The target was a Gag-Pol polyprotein from Attini ants, or possibly a single domain of it.

Target sequence: MFFTDGSKVDHSTYVGAAIYSPQLQLELMIKLSSYTSVFSAEAYAIYTAITISIDMNLPSATIVTDSMNVLETLKGFRNSTNNYLIPFIKSSLEEAESKGTAIHFIWVPSHSGITGNEKADQLAKRAISKGIELNFKVPYSDLCVVTNSKITEDFYQHLATLADFKGSYYFENIFNRAAKP

The site centered on the target strand running from I103 to V108. Helical residues including L74, K75, K90, L93 and E94 lay to one side, with M1, F3 and I114 to the other. All structures and binding effects described here were inferred by computation, not observed in experiments.

Starting minibinder: MLRKKYNLSAEEVEERIEEILEEAAEELAKSDEDNGIVIIDYIDEDGDKQRLIFFLLKAGDIIREYLIRRQ

The predicted pose of the binder on its target:
């Protein structure tokens, strides 16, 4: 049984992901780029657990998560993300099936008193500082959020410069910081 | 859908919940069902009725939807 979790703390330089298996005596702590979303950290932990299950030739693996969002996205109920981890997870599930590794998921409520899930949560938080760095590519959907925020900020900085030069008219009457397309 | 319901003490929940979920996962794996639900009712330390709900999902259900969408 694999317990997986991701953790992001405000103003942290890293995001944590963890995989815990009491049966395998596995406590894997991974630190990820600060641009990584909690969704992507949780998805990466799930992906890693599947990969370990295949590489160890396990006859079956149960993957426990408290992320309903990742499971709903895997089921295709949420189609709006350009996140490479989703097709990677789906391809790894196909590989597991072809190799005779039976994989299934359990969703658990957050803070439900499940010891393994609480351990994975603790490890994911510790991973922010003590986790290993792996060759991880930040998903495009996470980078798009950062890029859009930076573009918007650069645009407002440009407007603020114009407002100081030509007065507040452009800033208050034509370009409002709260205005959106 | 595989359905399992338990009425437990707070002590049994604390001690046995992972075993119960693992057993339910094994039962789901042997069945023809794609998914399952586990419901655990118990009375907490304050005397309040509590309900825990867990969802189980086979990878085959995800793979089938993925293949359909690829077409």

Each round mutated the incumbent, the best design up to that point, and was compared with it.

## Round 1: L57R and Y66Q

The binder was changed by L57R and Y66Q, and predicted binding was impaired. Binder L57, on strand 3, had rested against target K75 and shared a backbone hydrogen bond with F105. Y66, on helix 2, had lain against target K90. The variant could not be placed reliably, so its contacts were unknown. Arginine beside a lysine could have been repulsive, and glutamine offered less packing surface than tyrosine, but neither effect was isolated. Both mutations were dropped.

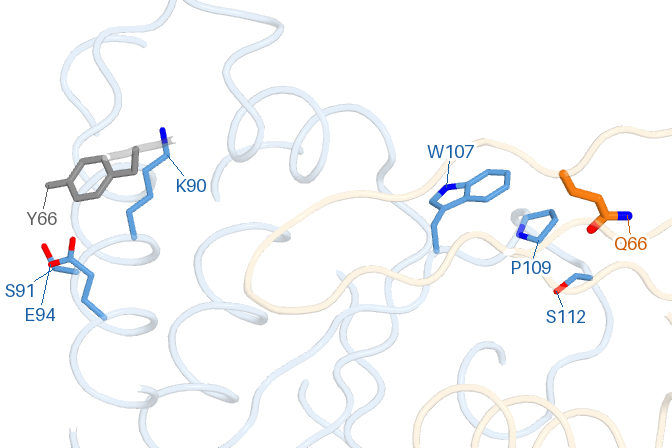
Y66Q overlaid on the earlier pose near target K90, S91 and E94, with the old side chain gray, the new one orange and target residues blue. Here and below, any dashes link polar atoms that lie close in one sampled model; the text follows the consensus of the predictions, so the two can differ.

## Round 2: E18K, I53V and L56F

With E18K, I53V and L56F, modelled binding went down. Binder E18, on helix 1, had touched target F3 and I114 and hydrogen-bonded to the backbone of T115 and G116. I53 and L56 had only grazed the target. No dependable pose emerged, and the set was discarded. E18K was a plausible cause, since lysine cannot accept hydrogen bonds as a carboxylate does.

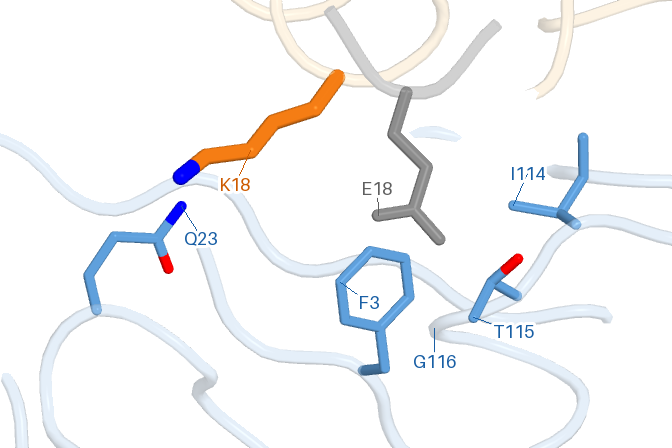
E18K with target F3, I114, T115 and G116.

## Round 3: L21Y, A59D and I62L

L21Y, A59D and I62L were together predicted to be unfavorable. Binder A59 had sat against target L93 and I103, with a backbone hydrogen bond to the latter. I62 had nestled among target L74, K90, L93 and F105, while L21 made only glancing contacts. Aspartate may have brought a charge into greasy surroundings, but the pose was too uncertain to tell. The incumbent stayed.

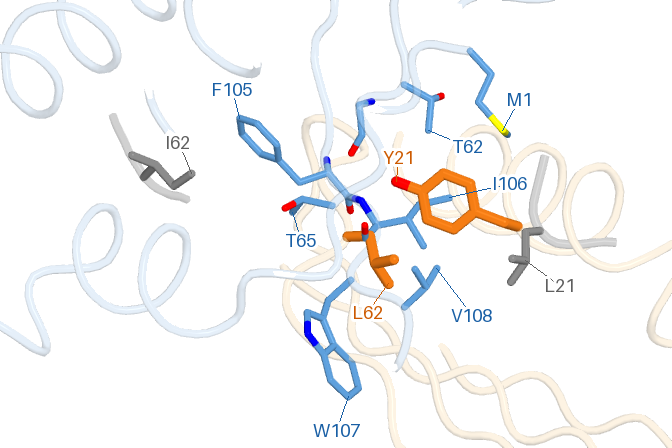
I62L and L21Y overlaid on the earlier pose, with target M1, F105, I106 and V108.

## Round 4: L21Y, A29P and F54W

Introducing L21Y, A29P and F54W impaired computed binding. Binder A29 had met target H104, and F54 had covered target V108, P109 and I114. The model found no trustworthy arrangement for the variant. Proline could have distorted helix 1, or the larger rings at 21 and 54 could have crowded the interface. None was kept.

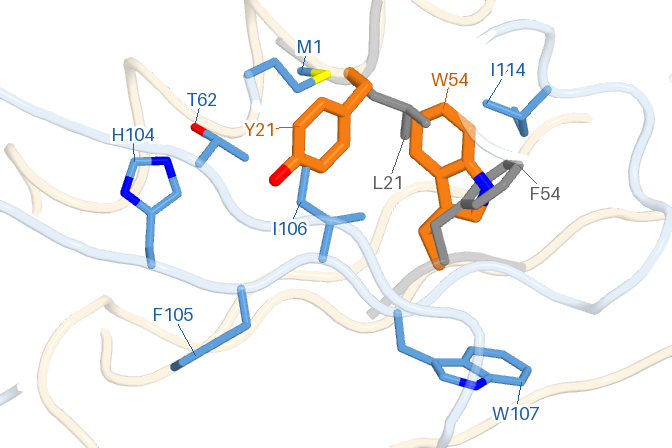
F54W and L21Y overlaid on the earlier pose, with target M1, I106, W107 and I114.

## Round 5: I62V

For I62V alone, the predicted direction was downward. Valine shortened the binder side chain that had reached target L74, K90, L93 and F105 by one carbon, and the complex was no longer modelled with confidence. The starting design may have had little margin for lost packing. It remained the incumbent.

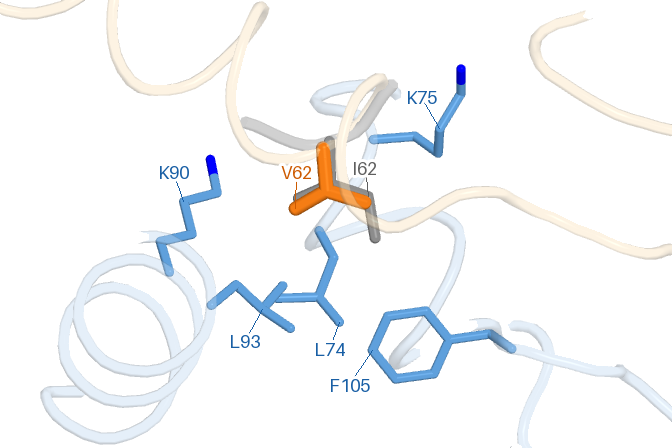
I62V with target L74, K90, L93 and F105.

## Round 6: L21A, F55L and R69K

The combination of L21A, F55L and R69K was unfavorable in the model. Binder F55 had lain against target M68 and W107, its backbone bonded to W107, and R69 had hydrogen-bonded to the backbone of target G76. All three replacements were smaller and may have thinned the interface, but with the pose unresolved, no one of them could be blamed. They were set aside.

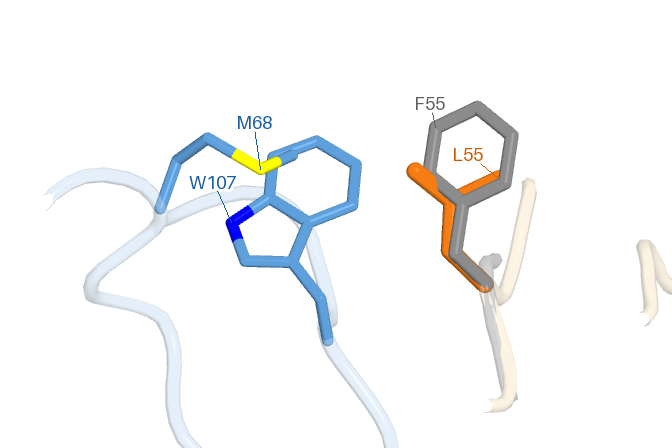
F55L with target M68 and W107.

## Round 7: L52F

L52F had no net effect on predicted binding. On binder strand 3, leucine had brushed target S112, and phenylalanine made fuller contact. A small polar serine probably offered the ring little hydrophobic surface to bury. Leucine was retained.

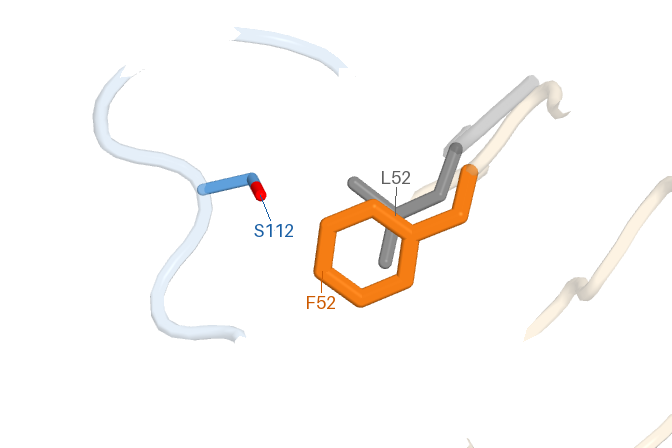
L52F with target S112.

## Round 8: L56F

With L56F alone, computed binding moved neither up nor down. Binder L56 had skimmed target F105 and I106, whereas the ring settled against I106. It was accommodated without evident benefit and was not adopted. This made the other two mutations likelier causes of the loss in round 2.

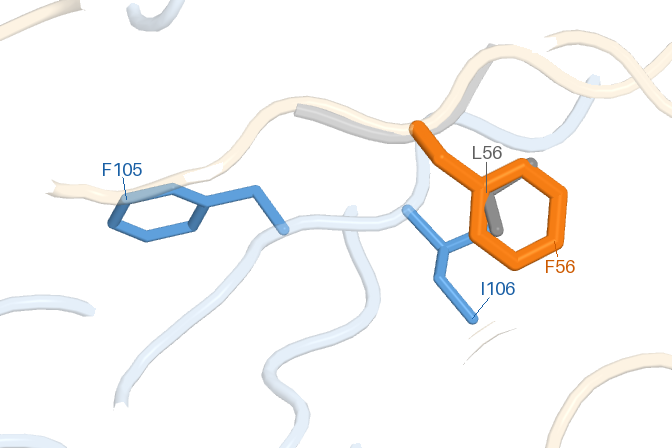
L56F with target F105 and I106.

## Round 9: E14K, A25T and I62V

E14K, A25T and I62V were predicted to be favorable, and the variant became the incumbent. Binder position 14 had no persistent target contact before or after, and T25 touched target H104 as alanine had. V62 kept target L74, L93 and F105 but gave up K90.

Contacts shifted along binder helix 2. I63 picked up target K90 and released E97, L67 reached E94, A59 left L93, and R69 lost its hydrogen bond to G76. Since I62V alone had been detrimental, the gain presumably depended on E14K, A25T or both, possibly acting together with valine.

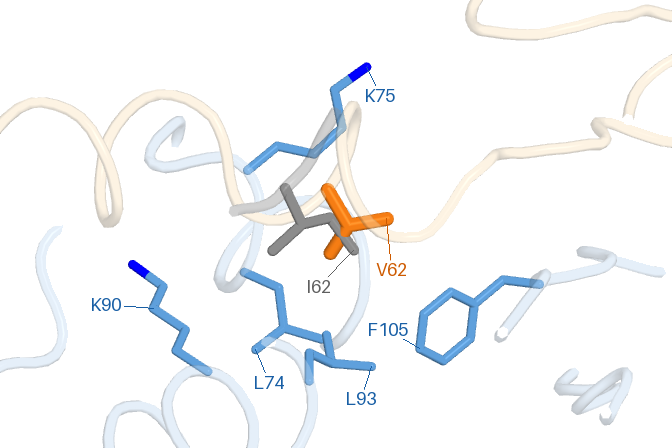
I62V with target L74, K75, K90, L93 and F105.

## Round 10: V62L

The binder was changed by V62L, with no net effect on modelled binding. Leucine kept target F105 but exchanged L74 and L93 for K75. Binder K58 gained target H104, while L57 lost K75. These changes may have balanced out, suggesting some latitude among aliphatic side chains in this background. Valine stayed.

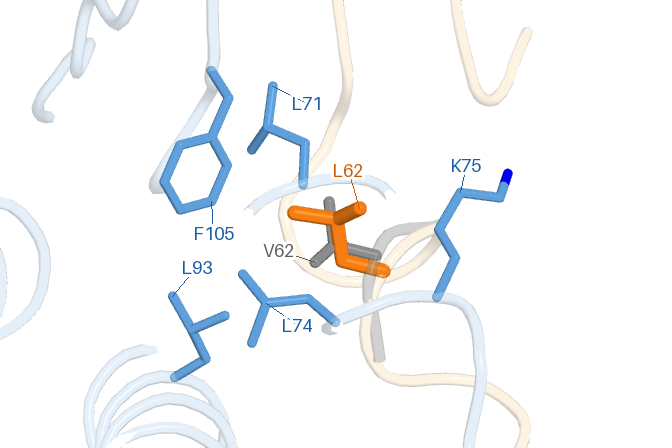
V62L with target L74, K75, L93 and F105.

## Round 11: G60S

G60S sent predicted binding upward and was carried forward. Neither residue held a lasting contact with the target, so contacts did not explain the gain. Serine is less flexible than glycine and may have steadied the beginning of binder helix 2.

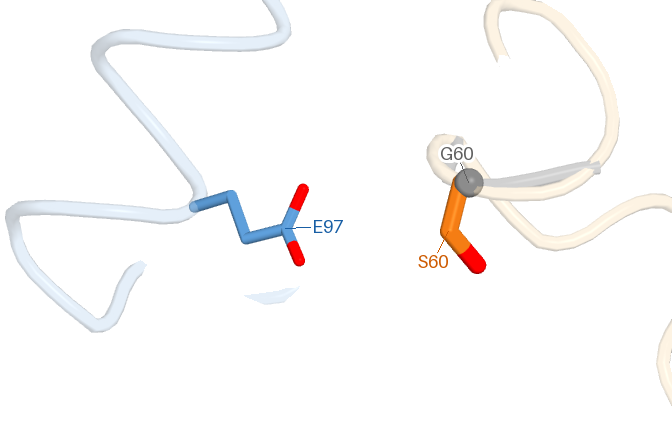
G60S and target E97, with the old binder overlaid on the new pose.

## Round 12: F55T

F55T was neutral in the prediction. Threonine lost the contact with target M68 but still touched W107 and kept the backbone hydrogen bond to it. The strand pairing, which threonine generally suits, apparently mattered more here than an aromatic ring. The incumbent was unchanged.

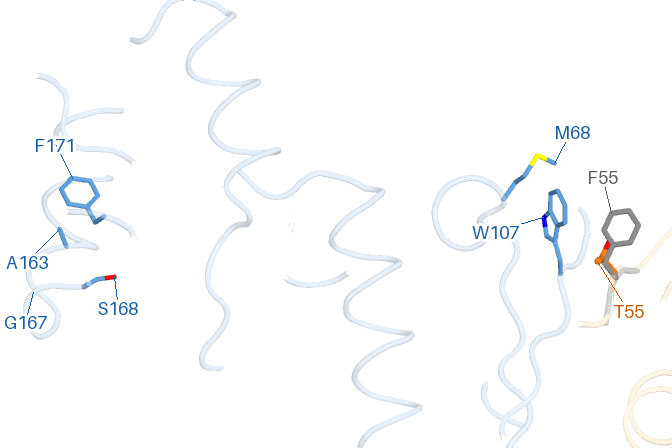
F55T with target M68 and W107.

## Round 13: I40V and F55M

After I40V and F55M, computed binding was enhanced, and both entered the incumbent. Binder position 40, on strand 2, had no regular target contact in either form. M55 preserved the contacts with target M68 and W107, including the backbone bond. Flexible methionine may have fitted better, or valine may have adjusted the binder's own packing. The contacts did not distinguish these possibilities.

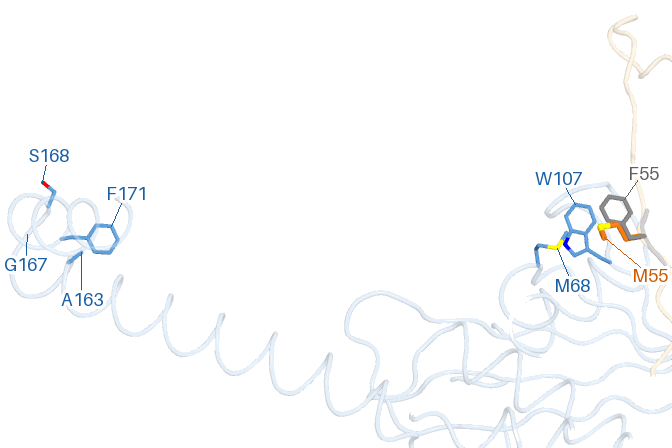
F55M with target M68 and W107.

## Round 14: V62Y and R69P

With V62Y and R69P, predicted binding fell sharply. Binder V62 had by then been touching target L74 and F105, and tyrosine added K75. A59 gained target L93 and F105, but D61 lost its salt bridge to K75 and I63 lost K90. Position 69 stayed clear of the target. The bulky ring may have disturbed the salt bridge, and proline may have disrupted the end of helix 2. Both were rejected.

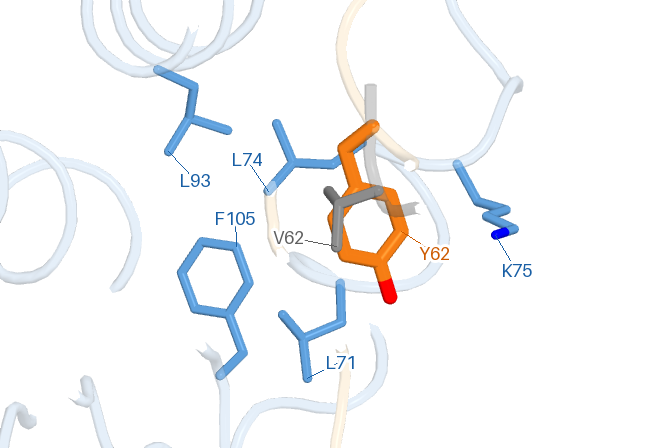
V62Y with target L74, K75, L93 and F105.

## Round 15: V62N

V62N was strongly unfavorable in the model and was not kept. The binder's valine had sat against target L74 and F105, and with asparagine no credible pose was found. A polar amide was probably costly to bury against these nonpolar residues.

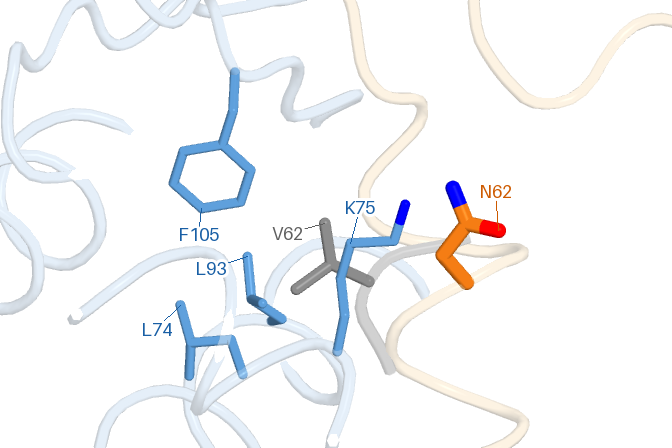
V62N with target L74, L93 and F105.

## Round 16: E65L

E65L greatly impaired predicted binding and was discarded. Binder E65, on helix 2, had only grazed target K75, and the variant's placement was uncertain. So light a contact did not explain the loss, though attraction to the lysine or a polar helix surface may have mattered.

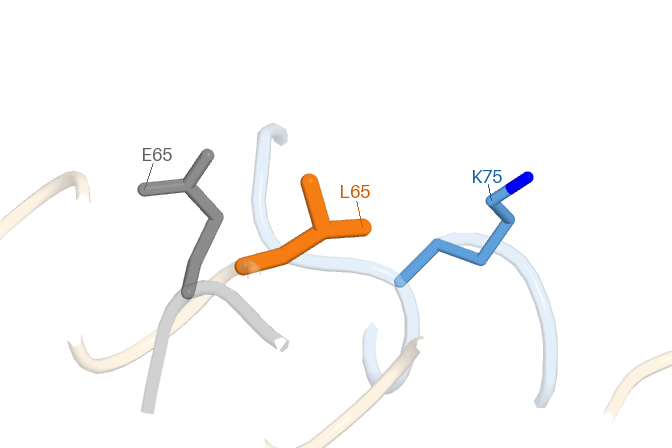
E65L with target K75.

## The best design and the target's preferences

The best design came from round 13 and carried E14K, A25T, I40V, F55M, G60S and I62V. Its interface was modelled with confidence, and its predicted binding was far better than that of the starting design.

Final sequence: MLRKKYNLSAEEVKERIEEILEEATEELAKSDEDNGIVIVDYIDEDGDKQRLIFMLLKASDVIREYLIRRQ

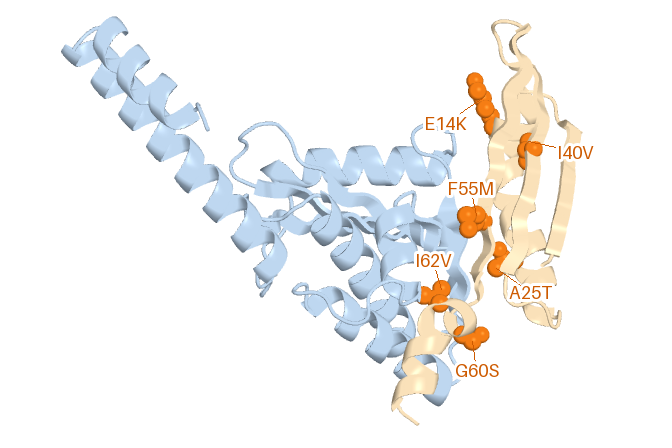
The final complex, with the target pale blue, the binder pale orange and side chains that differ from the start shown as orange spheres.

The predictions favored a binder that paired with the target's strand, through backbone bonds from positions 55, 57 and 59 to target W107, F105 and I103. Position 55 accepted methionine, phenylalanine or threonine. On one flank, binder I17 and F54 supplied nonpolar cover for target I114, E18 bonded to the backbone of T115 and G116, and T25 met H104. These features were present in the best design but were not tested singly.

On the other flank, the predictions favored a modest aliphatic residue at binder position 62, against target L74 and F105, although the choice depended on the rest of the sequence. Binder I63, Y66 and L67 covered the target helix bearing K90 and E94, and D61 and R70 formed salt bridges with target K75 and E94. Serine was preferred to glycine at binder position 60, and glutamate to leucine at 65.

The clearest substitutions to avoid were asparagine at 62 and leucine at 65. Larger rings at 52 and 56 brought no predicted benefit. Helix prolines, tyrosine at 21 or 62, and new or reversed charges at 18, 57 and 59 were also suspect, though they appeared only in combinations.